# Designing a minibinder against an NlpC/P60 domain

The target is an NlpC/P60 domain-containing protein from Actinomycetes.

Target sequence: METAIARAQSQVGIPYAWGGGNAFGPTAGVRDGASADIFGDFRKVGFDCSGLVQYAFSGAGIQLPQYTGHQYLRGEHVAPQDMQRGDLIFYGPGGSAHVAIYLGDGMMVEAPTSGGVVQETPVRWEGMSEHVVRLI

Starting binder: QSLEEKKKKFYHFMEAAYHGGARIENYSDEDIKLMYEYLKYILDNDKIFSKYSKDTKQLLKIFFKSFEERLNQ

Modelled complex:
């Protein structure tokens, strides 16, 4: 558990890159034909939201798919009011909009969006999906 | 609007969702309608729908409900 969180926190400051990141670390972003291209994500080495989660949890021996929707369906589904340190917080229907890692005390670590960096920030409640995911 | 145009719009949403970047509030009502119509076509066509994995089938149903709710606002 703490290994996954430590791996995510070790990446604070690494650029967000659309399509970036995997189990082994940050990677080059890819073109999206839209706003990520405008921010130059394909020229950055970094993480998108789900790539950071893959990286974090691979260090704890948990292999996750890159697709946030598949991450959303994994593990134990817990009501957001019962979230605990290490749970995955999702946004949008089926986690389609975003994923972050809960740190406890109302804080999360995320790769937020193009133009940003991996950051620790207060949990955003607006748009949160119906459950968090506990992978242990 | 042709089936191909509806398909193109829906797969643009699916690609964004794959990367955790699909925000329904950023789509116009017309775009949501096109995506909804293609997704309804998928869900009503067993030859197409049966080919998806179990997980993908669940997510397609979640998206369908969300698009429908948006259009009924």
């Amino acid at each position: 558990m703490e290994t996954a969180i430590a791996r995510a926190q070790s990446q604070v400051g690494i650029p967000y890159a659309w399509g970036g990141g995997n189990a082994f670390g940050p990677t080059a972003g890819v073109r999206d034909g839209a706003s990520a291209d405008i921010f130059g994500d394909f020229r950055k080495v970094g993480f998108d939201c789900s790539g950071l989660v893959q990286y974090a949890f691979s260090g704890a021996g948990i292999q996750l798919p890159q697709y946030t929707g598949h991450q959303y369906l994994r593990g134990e589904h817990v009501a957001p009011q019962d979230m605990q340190r290490g749970d995955l917080i999702f946004y949008g229907p089926g986690g389609s909009a975003h994923v972050a890692i809960y740190l406890g005390d109302g804080m999360m670590v995320e790769a937020p969006t193009s133009g940003g960096v991996v950051q620790e920030t207060p949990v955003r409640w607006e748009g949160m999906s119906e459950h968090v995911v506990r992978l242990i | 609007q042709s089936l191909e145009e509806k398909k193109k719009k829906f797969y643009h949403f699916m690609e964004a969702a794959y990367h955790g970047g699909a925000r329904i509030e950023n789509y116009s009502d017309e775009d949501i309608k096109l995506m909804y119509e293609y997704l309804k076509y998928i869900l009503d066509n067993d030859k197409i729908f049966s080919k998806y994995s179990k997980d993908t089938k669940q997510l397609l149903k979640i998206f369908f409900k969300s698009f429908e709710e948006r259009l009924n606002q």

Every structure and effect described here comes from a computed prediction of the complex, not from measurement.

## Helix 4 and the loop after helix 1

Trial 1. What does tryptophan in place of the binder's Phe63 do?

Prediction: It is favored by the calculation and becomes the reference, the design that later mutations build on. In helix 4, phenylalanine rests against target Pro93 and Ser96. Tryptophan gives up Ser96 but keeps Pro93 and hydrogen-bonds to its backbone, probably gaining from a ring NH that phenylalanine lacks.

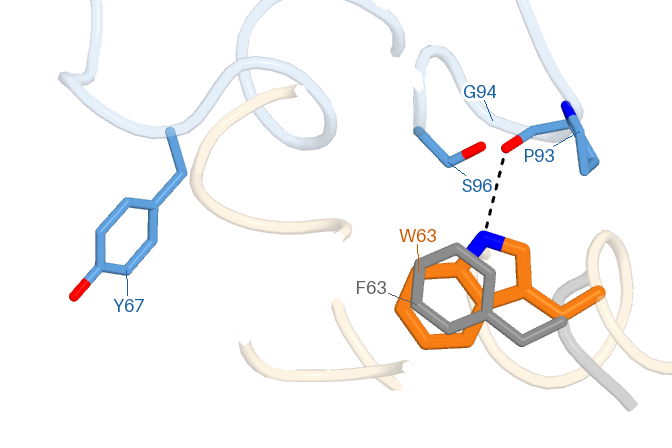
Tryptophan in place of Phe63 near target Pro93 and Ser96, with the old side chain gray, the new one orange and target residues blue. Dashes in these pictures mark polar contacts in a single prediction; a bond that most other predictions lack is treated as absent in the text.

Trial 2. How does the binder fare with serine in place of Ala17, leucine in place of Tyr18, proline in place of Ala22 and methionine in place of Ile62?

Prediction: The set is strongly disfavored, and no reliable complex emerges. In the reference, Ala17 and Tyr18 of helix 1 touch target Ser96 and Tyr67, respectively, while loop residue Ala22 makes backbone hydrogen bonds with Ser96. Proline has no backbone NH to donate, a plausible but unisolated cause.

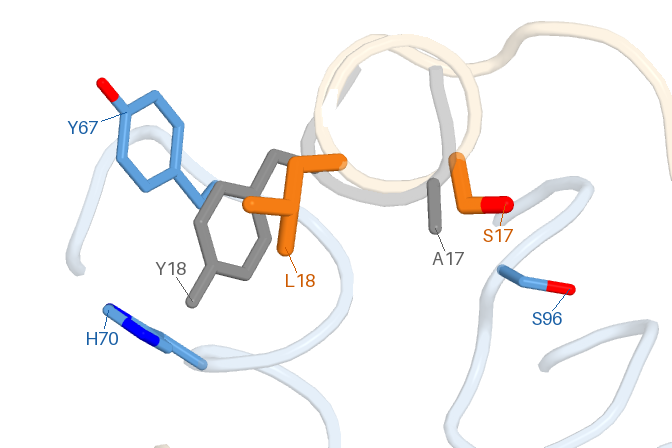
Leu18 and Ser17 overlaid on the reference pose, with target Tyr67, His70 and Ser96.

Trial 3. What follows from glutamate in place of Asp55 and phenylalanine in place of Leu59?

Prediction: Predicted binding diminishes sharply, and the binder's placement becomes uncertain. Both sites lie in helix 4. Glutamate retains the charge with which Asp55 pairs with target Arg74, so suspicion falls on the ring, which may crowd Leu59's space against target Gly69, Leu73 and Gly94.

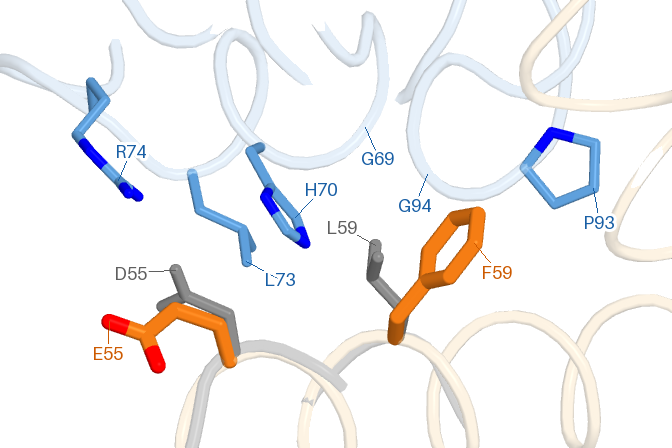
Phe59 and Glu55 overlaid on the reference pose, with target Gly69, Leu73 and Arg74.

Trial 4. What about proline in place of Ala22 and leucine in place of Ile24?

Prediction: The calculation heavily disfavors the pair and finds no dependable fit. Proline could again disrupt the backbone pairing with target Ser96, though leucine also reshapes the loop side chain that leans on target Pro93.

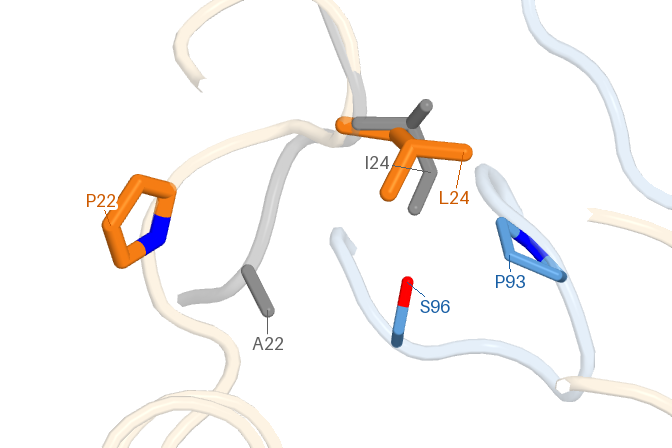
Pro22 and Leu24 overlaid on the reference pose, with target Pro93 and Ser96.

Trial 5. What results from arginine in place of Tyr18, glutamate in place of Ala22, tyrosine in place of Leu59 and phenylalanine in place of Trp63?

Prediction: Binding is expected to diminish greatly, with no credible arrangement. Phenylalanine cannot make Trp63's hydrogen bond to target Pro93, and positions 22 and 59 both grow bulkier. Their shares of the loss cannot be separated.

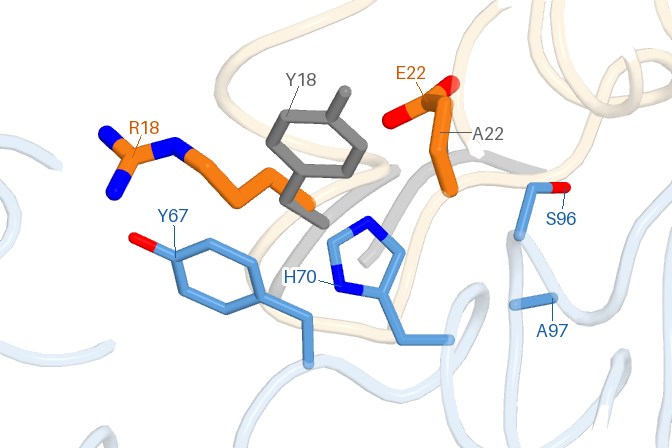
Arg18 and Glu22 overlaid on the reference pose, with target Tyr67 and Ser96.

Trial 6. What is the effect of aspartate in place of Leu59?

Prediction: This mutation alone is strongly disfavored and leaves the complex unresolved. Leucine covers target Gly69, Leu73 and Gly94. A carboxylate there would probably shed water without finding a compensating charge.

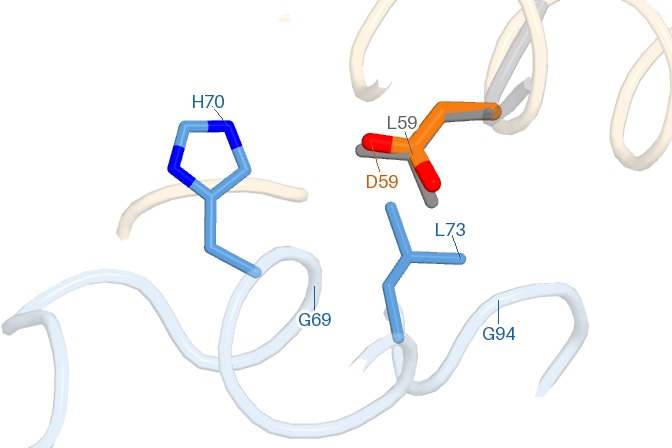
Asp59 overlaid on the reference pose, with target Gly69, Leu73 and Gly94.

Trial 7. How do phenylalanine in place of Tyr18 and leucine in place of Ala22 fare?

Prediction: They are predicted to diminish binding steeply, and the docking is unreliable. Phenylalanine keeps a ring to offer target Tyr67, so leucine's extra bulk beside target Ser96 seems the likelier problem.

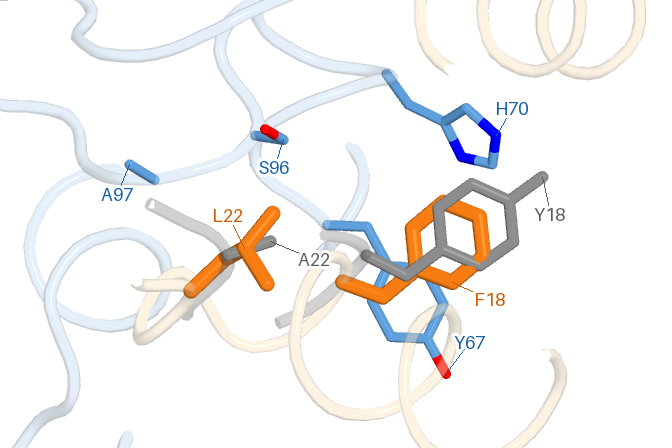
Phe18 and Leu22 with target Tyr67, Ser96 and Ala97.

Trial 8. What happens with asparagine in place of Ala22?

Prediction: The calculation strongly disfavors it, yielding no trustworthy complex. This isolates position 22. Asparagine can make the same backbone bonds as alanine, which suggests that a larger side chain hinders the loop's close approach to target Ser96.

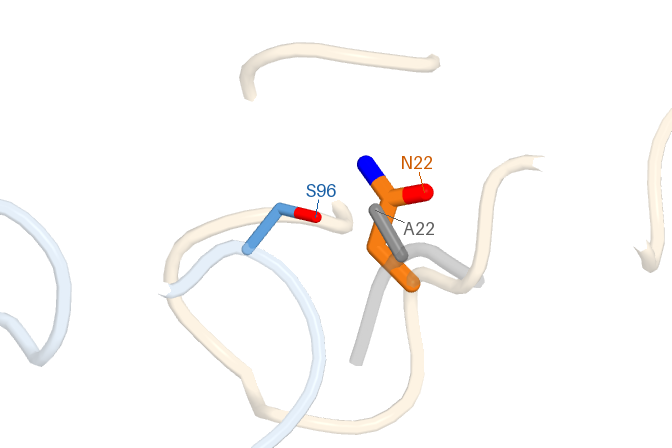
Asn22 overlaid on the reference pose, with target Ser96.

Trial 9. And valine in place of Ile62?

Prediction: Expected binding diminishes markedly, and the binder finds no settled position. Ile62 extends from helix 4 to target Pro93 and Gly94. Valine is one carbon smaller and may fall short, although the contacts hardly explain so large an effect.

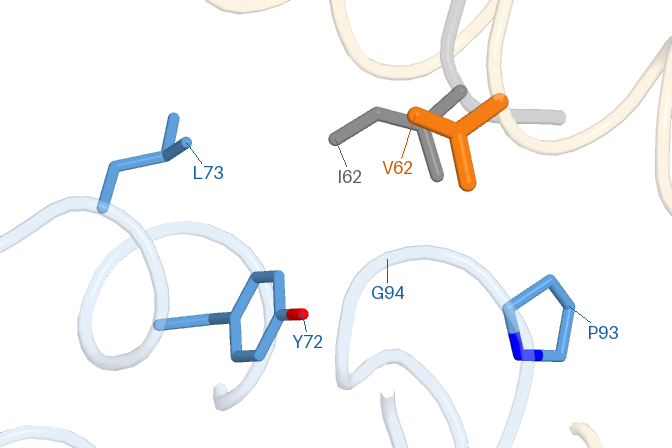
Val62 with target Leu73, Pro93 and Gly94.

## Helix 1 and the other contact sites

Trial 10. What comes of lysine in place of Ala16 and alanine in place of Tyr18?

Prediction: The pair is predicted to boost binding and becomes the reference. Ala18 still touches target Tyr67 and adds to its backbone hydrogen bonding with Thr68, so the ring is dispensable. Lys16 only grazes target Asp32 and Ser96, while binder Phe13 and Met14 gain contacts with Ser96 and Tyr67, respectively. Helix 1 may sit closer, but neither mutation can be credited alone.

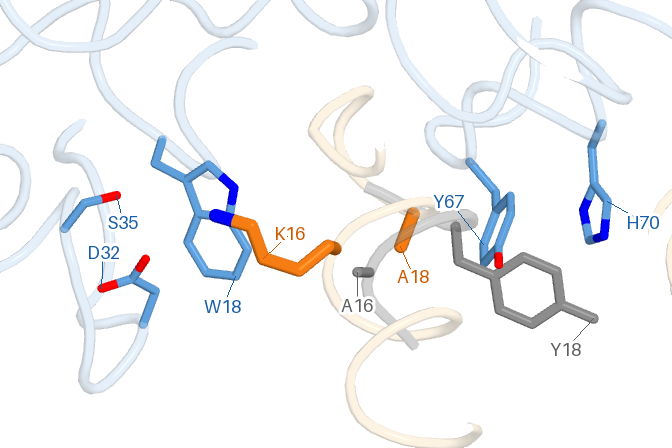
Ala18 and Lys16 with target Trp18, Asp32 and Tyr67.

Trial 11. What is expected of methionine in place of Phe13, valine in place of Ile24, asparagine in place of Asp55 and glutamine in place of Ile62?

Prediction: Together they are heavily disfavored, with no convincing fit. Asparagine lacks the charge for a salt bridge to target Arg74, and positions 24 and 62 offer less nonpolar surface to target Pro93. Any of these could contribute.

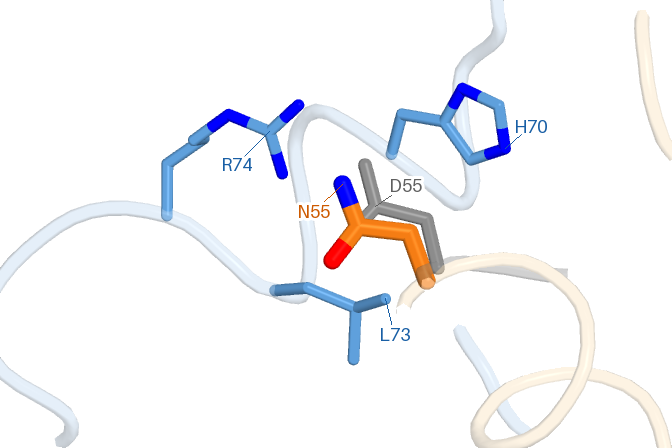
Asn55 overlaid on the reference pose, with target His70, Leu73 and Arg74.

Trial 12. How about proline in place of Ala18 and valine in place of Ile62?

Prediction: A large drop in binding is predicted, and the geometry is uncertain. Valine is already costly alone. Proline may additionally distort helix 1 where its backbone bonds to target Thr68.

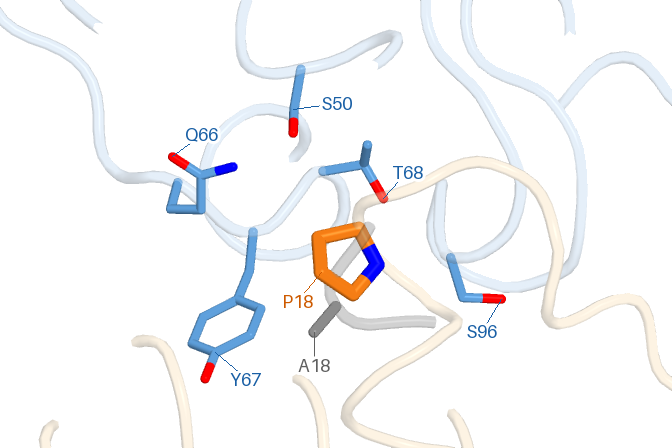
Pro18 with target Tyr67, Thr68 and Ser96.

Trial 13. What do leucine in place of Ala22 and methionine in place of Gln58 do?

Prediction: The variant is strongly disfavored and cannot be placed reliably. Methionine could plausibly take over Gln58's contact from helix 4 to target Leu73, whereas Leu22 repeats the pattern of added bulk beside target Ser96.

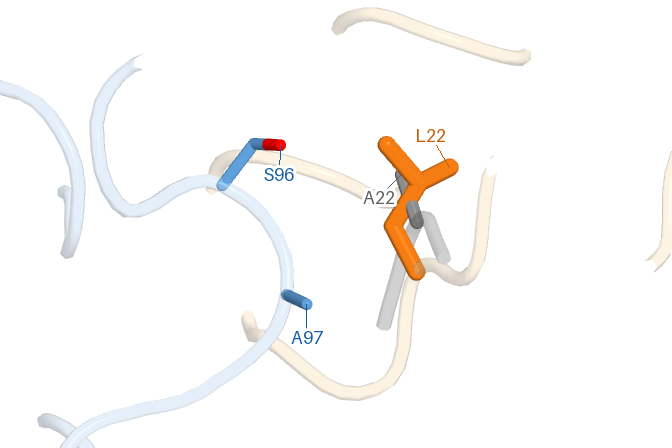
Leu22 with target Ser96 and Ala97.

Trial 14. What follows from glutamine in place of Gly20 and threonine in place of Gln58?

Prediction: Computed binding diminishes severely, leaving no well-defined complex. Gly20 hydrogen-bonds to target Thr68 through its backbone, and a side chain might obstruct this turn. The shorter Thr58 could also lose touch with target Leu73.

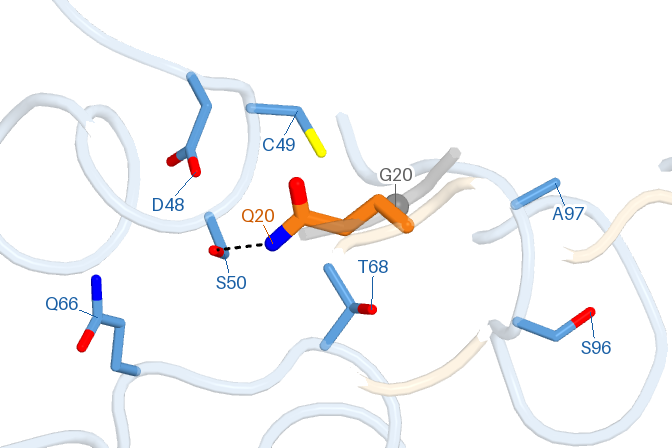
Gln20 with target Asp48, Thr68 and Ser96.

## The surfaces facing target Trp18, Ser96 and Leu73

Trial 15. How does the binder respond to arginine in place of Glu15, alanine in place of Leu34, glutamate in place of Asp55 and aspartate in place of Thr56?

Prediction: The calculation favors this set, which becomes the reference. Arg15 in helix 1 lies against target Trp18, and Asp56 in helix 4 hydrogen-bonds to target His70, where their predecessors only brushed these partners. Arginine's flat, positive tip generally suits aromatic rings. Glu55 keeps the Arg74 salt bridge, further implicating Phe59 in trial 3, and position 34 in helix 2 has no steady target contact either way. Binder Gly20 and Gly21 gain backbone bonds to target Trp18 and Ala97, respectively, while Met14 loses its bond to Tyr67. The credit belongs to the set.

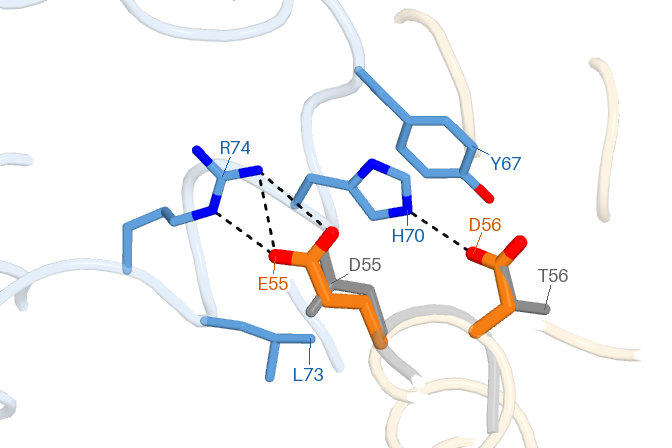
Glu55 and Asp56 with target His70, Leu73 and Arg74.

Trial 16. What results from serine in place of His19, isoleucine in place of Ala22, serine in place of Glu55 and tyrosine in place of Leu59?

Prediction: These are strongly disfavored, and no dependable structure results. In the reference, His19 of helix 1 touches target Trp18 and Gly19 and hydrogen-bonds to Asp48, which serine may be too short to do. The Arg74 salt bridge also loses its acid, and positions 22 and 59 are enlarged again.

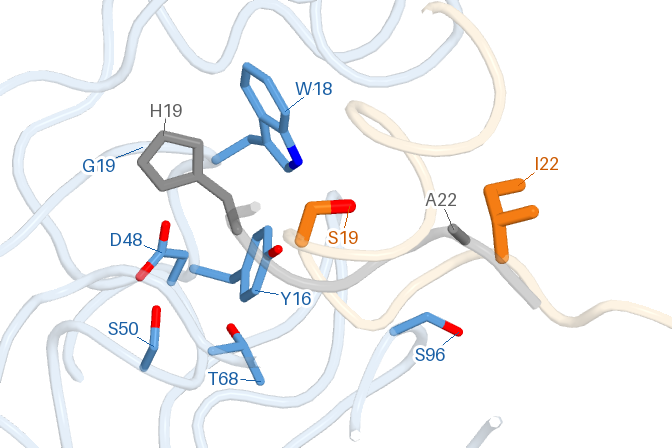
Ser19 and Ile22 overlaid on the reference pose, with target Trp18, Asp48 and Ser96.

Trial 17. What does phenylalanine in place of Ala17 do?

Prediction: It is predicted to diminish binding greatly. Alanine rests on target Ser96, and the ring also reaches Tyr67, Gly69, Gly94 and Gly95. However, binder Ala18 and Gly20 lose backbone bonds to target Thr68, and Phe13 leaves Ser96. The ring seems to wedge the partners apart, so broader contact need not mean a better fit.

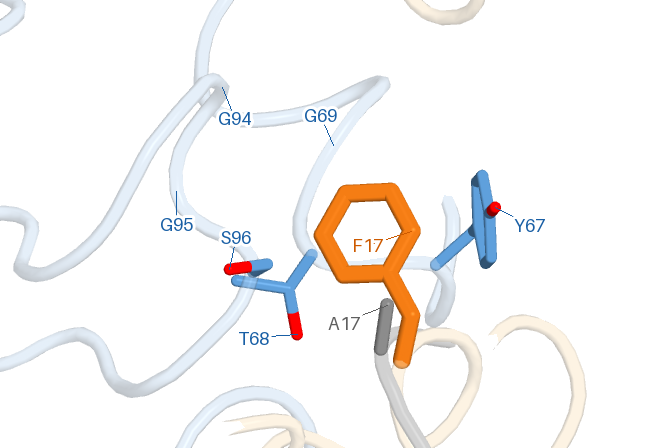
Phe17 with target Tyr67, Thr68, Gly94 and Ser96.

Trial 18. What about serine in place of Gly21 and isoleucine in place of Gln58?

Prediction: A boost in binding is predicted, making this the reference. Ser21 keeps the backbone bond to target Ser96, loses the one to Ala97 and hydrogen-bonds to Trp18, while Gly20's bond to Trp18 disappears. Ile58 still meets target Leu73, now with a fully nonpolar side chain. Binder Lys16 also settles against Trp18. Either mutation, or both, could supply the gain.

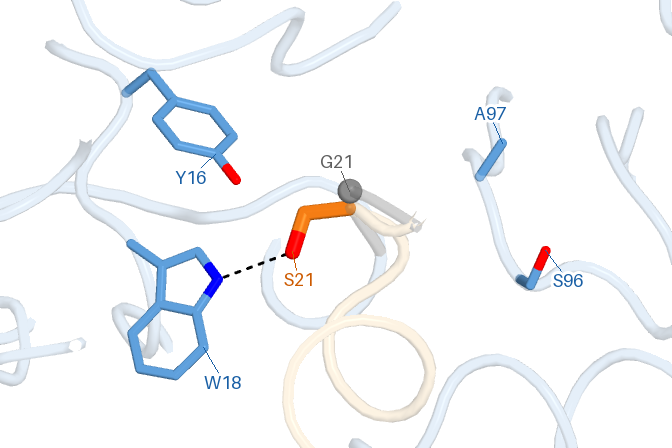
Ser21 with target Trp18, Ser96 and Ala97.

Trial 19. What comes of tyrosine in place of Phe13, glutamate in place of Arg15, leucine in place of Ala22 and aspartate in place of Glu55?

Prediction: The calculation strongly disfavors the combination. Tyr13 has no steady contact, Glu15 loses arginine's hydrogen bond to the target Arg31 backbone, and Asp55 keeps Arg74 but leaves His70. Leu22 retains only part of the hydrogen bonding to Ser96, and binder Arg23 and Ile24 lose target Ala97 and Pro93. This fits a displaced loop, without isolating the cause.

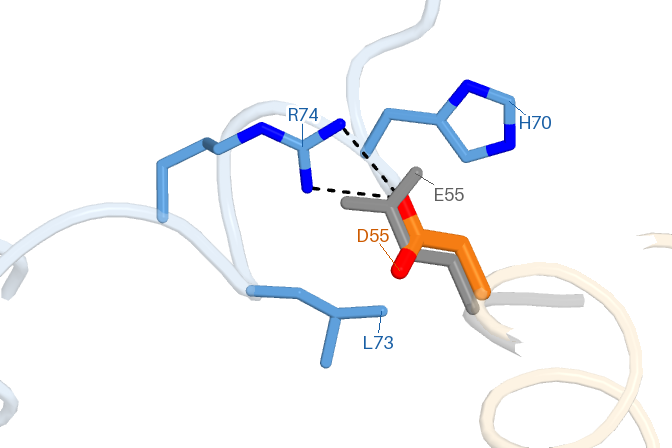
Asp55 with target His70, Leu73 and Arg74.

## What this target wants from a binder

The best design is the reference from trial 18, which carries the mutations of trials 1, 10, 15 and 18. It is predicted to bind far better than the starting binder, with a confidently modelled interface.

Final binder: QSLEEKKKKFYHFMRKAAHGSARIENYSDEDIKAMYEYLKYILDNDKIFSKYSKEDKILLKIWFKSFEERLNQ

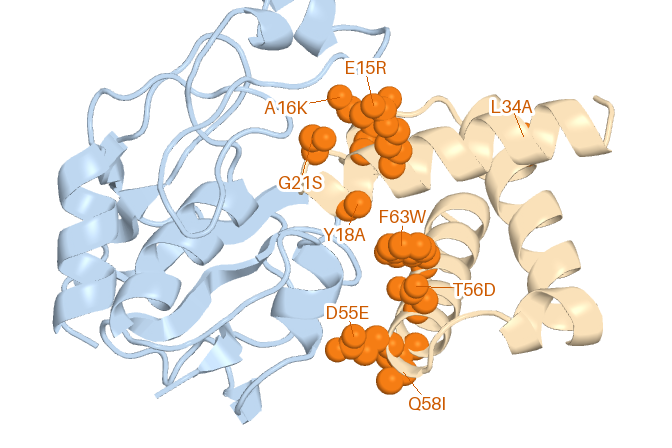
The final complex, with the target pale blue, the binder pale orange and side chains that differ from the start as orange spheres.

The predictions favor a close backbone fit against target Thr68 and Ser96, supplied by small residues: Ala17, Ala18, Gly20, Ser21 and Ala22. Beside them, binder Arg15, Lys16 and His19 gather around target Trp18 and make polar contacts with the Arg31 backbone, Asp32 and Asp48, respectively.

On helix 4, the calculation favors aliphatic Ile58, Leu59 and Ile62 across the target's Leu73, Pro93 and Gly94 surface, with Trp63 bonding to the Pro93 backbone. Acids at binder positions 55 and 56 suit target Arg74 and His70, although these, like several helix 1 choices, are only ever changed in combination.

The clearest things to avoid, each disfavored on its own, are phenylalanine at 17, asparagine at 22, aspartate at 59 and valine at 62. Combined mutations also caution against any replacement of Ala22 tried here and against aromatic rings at 59.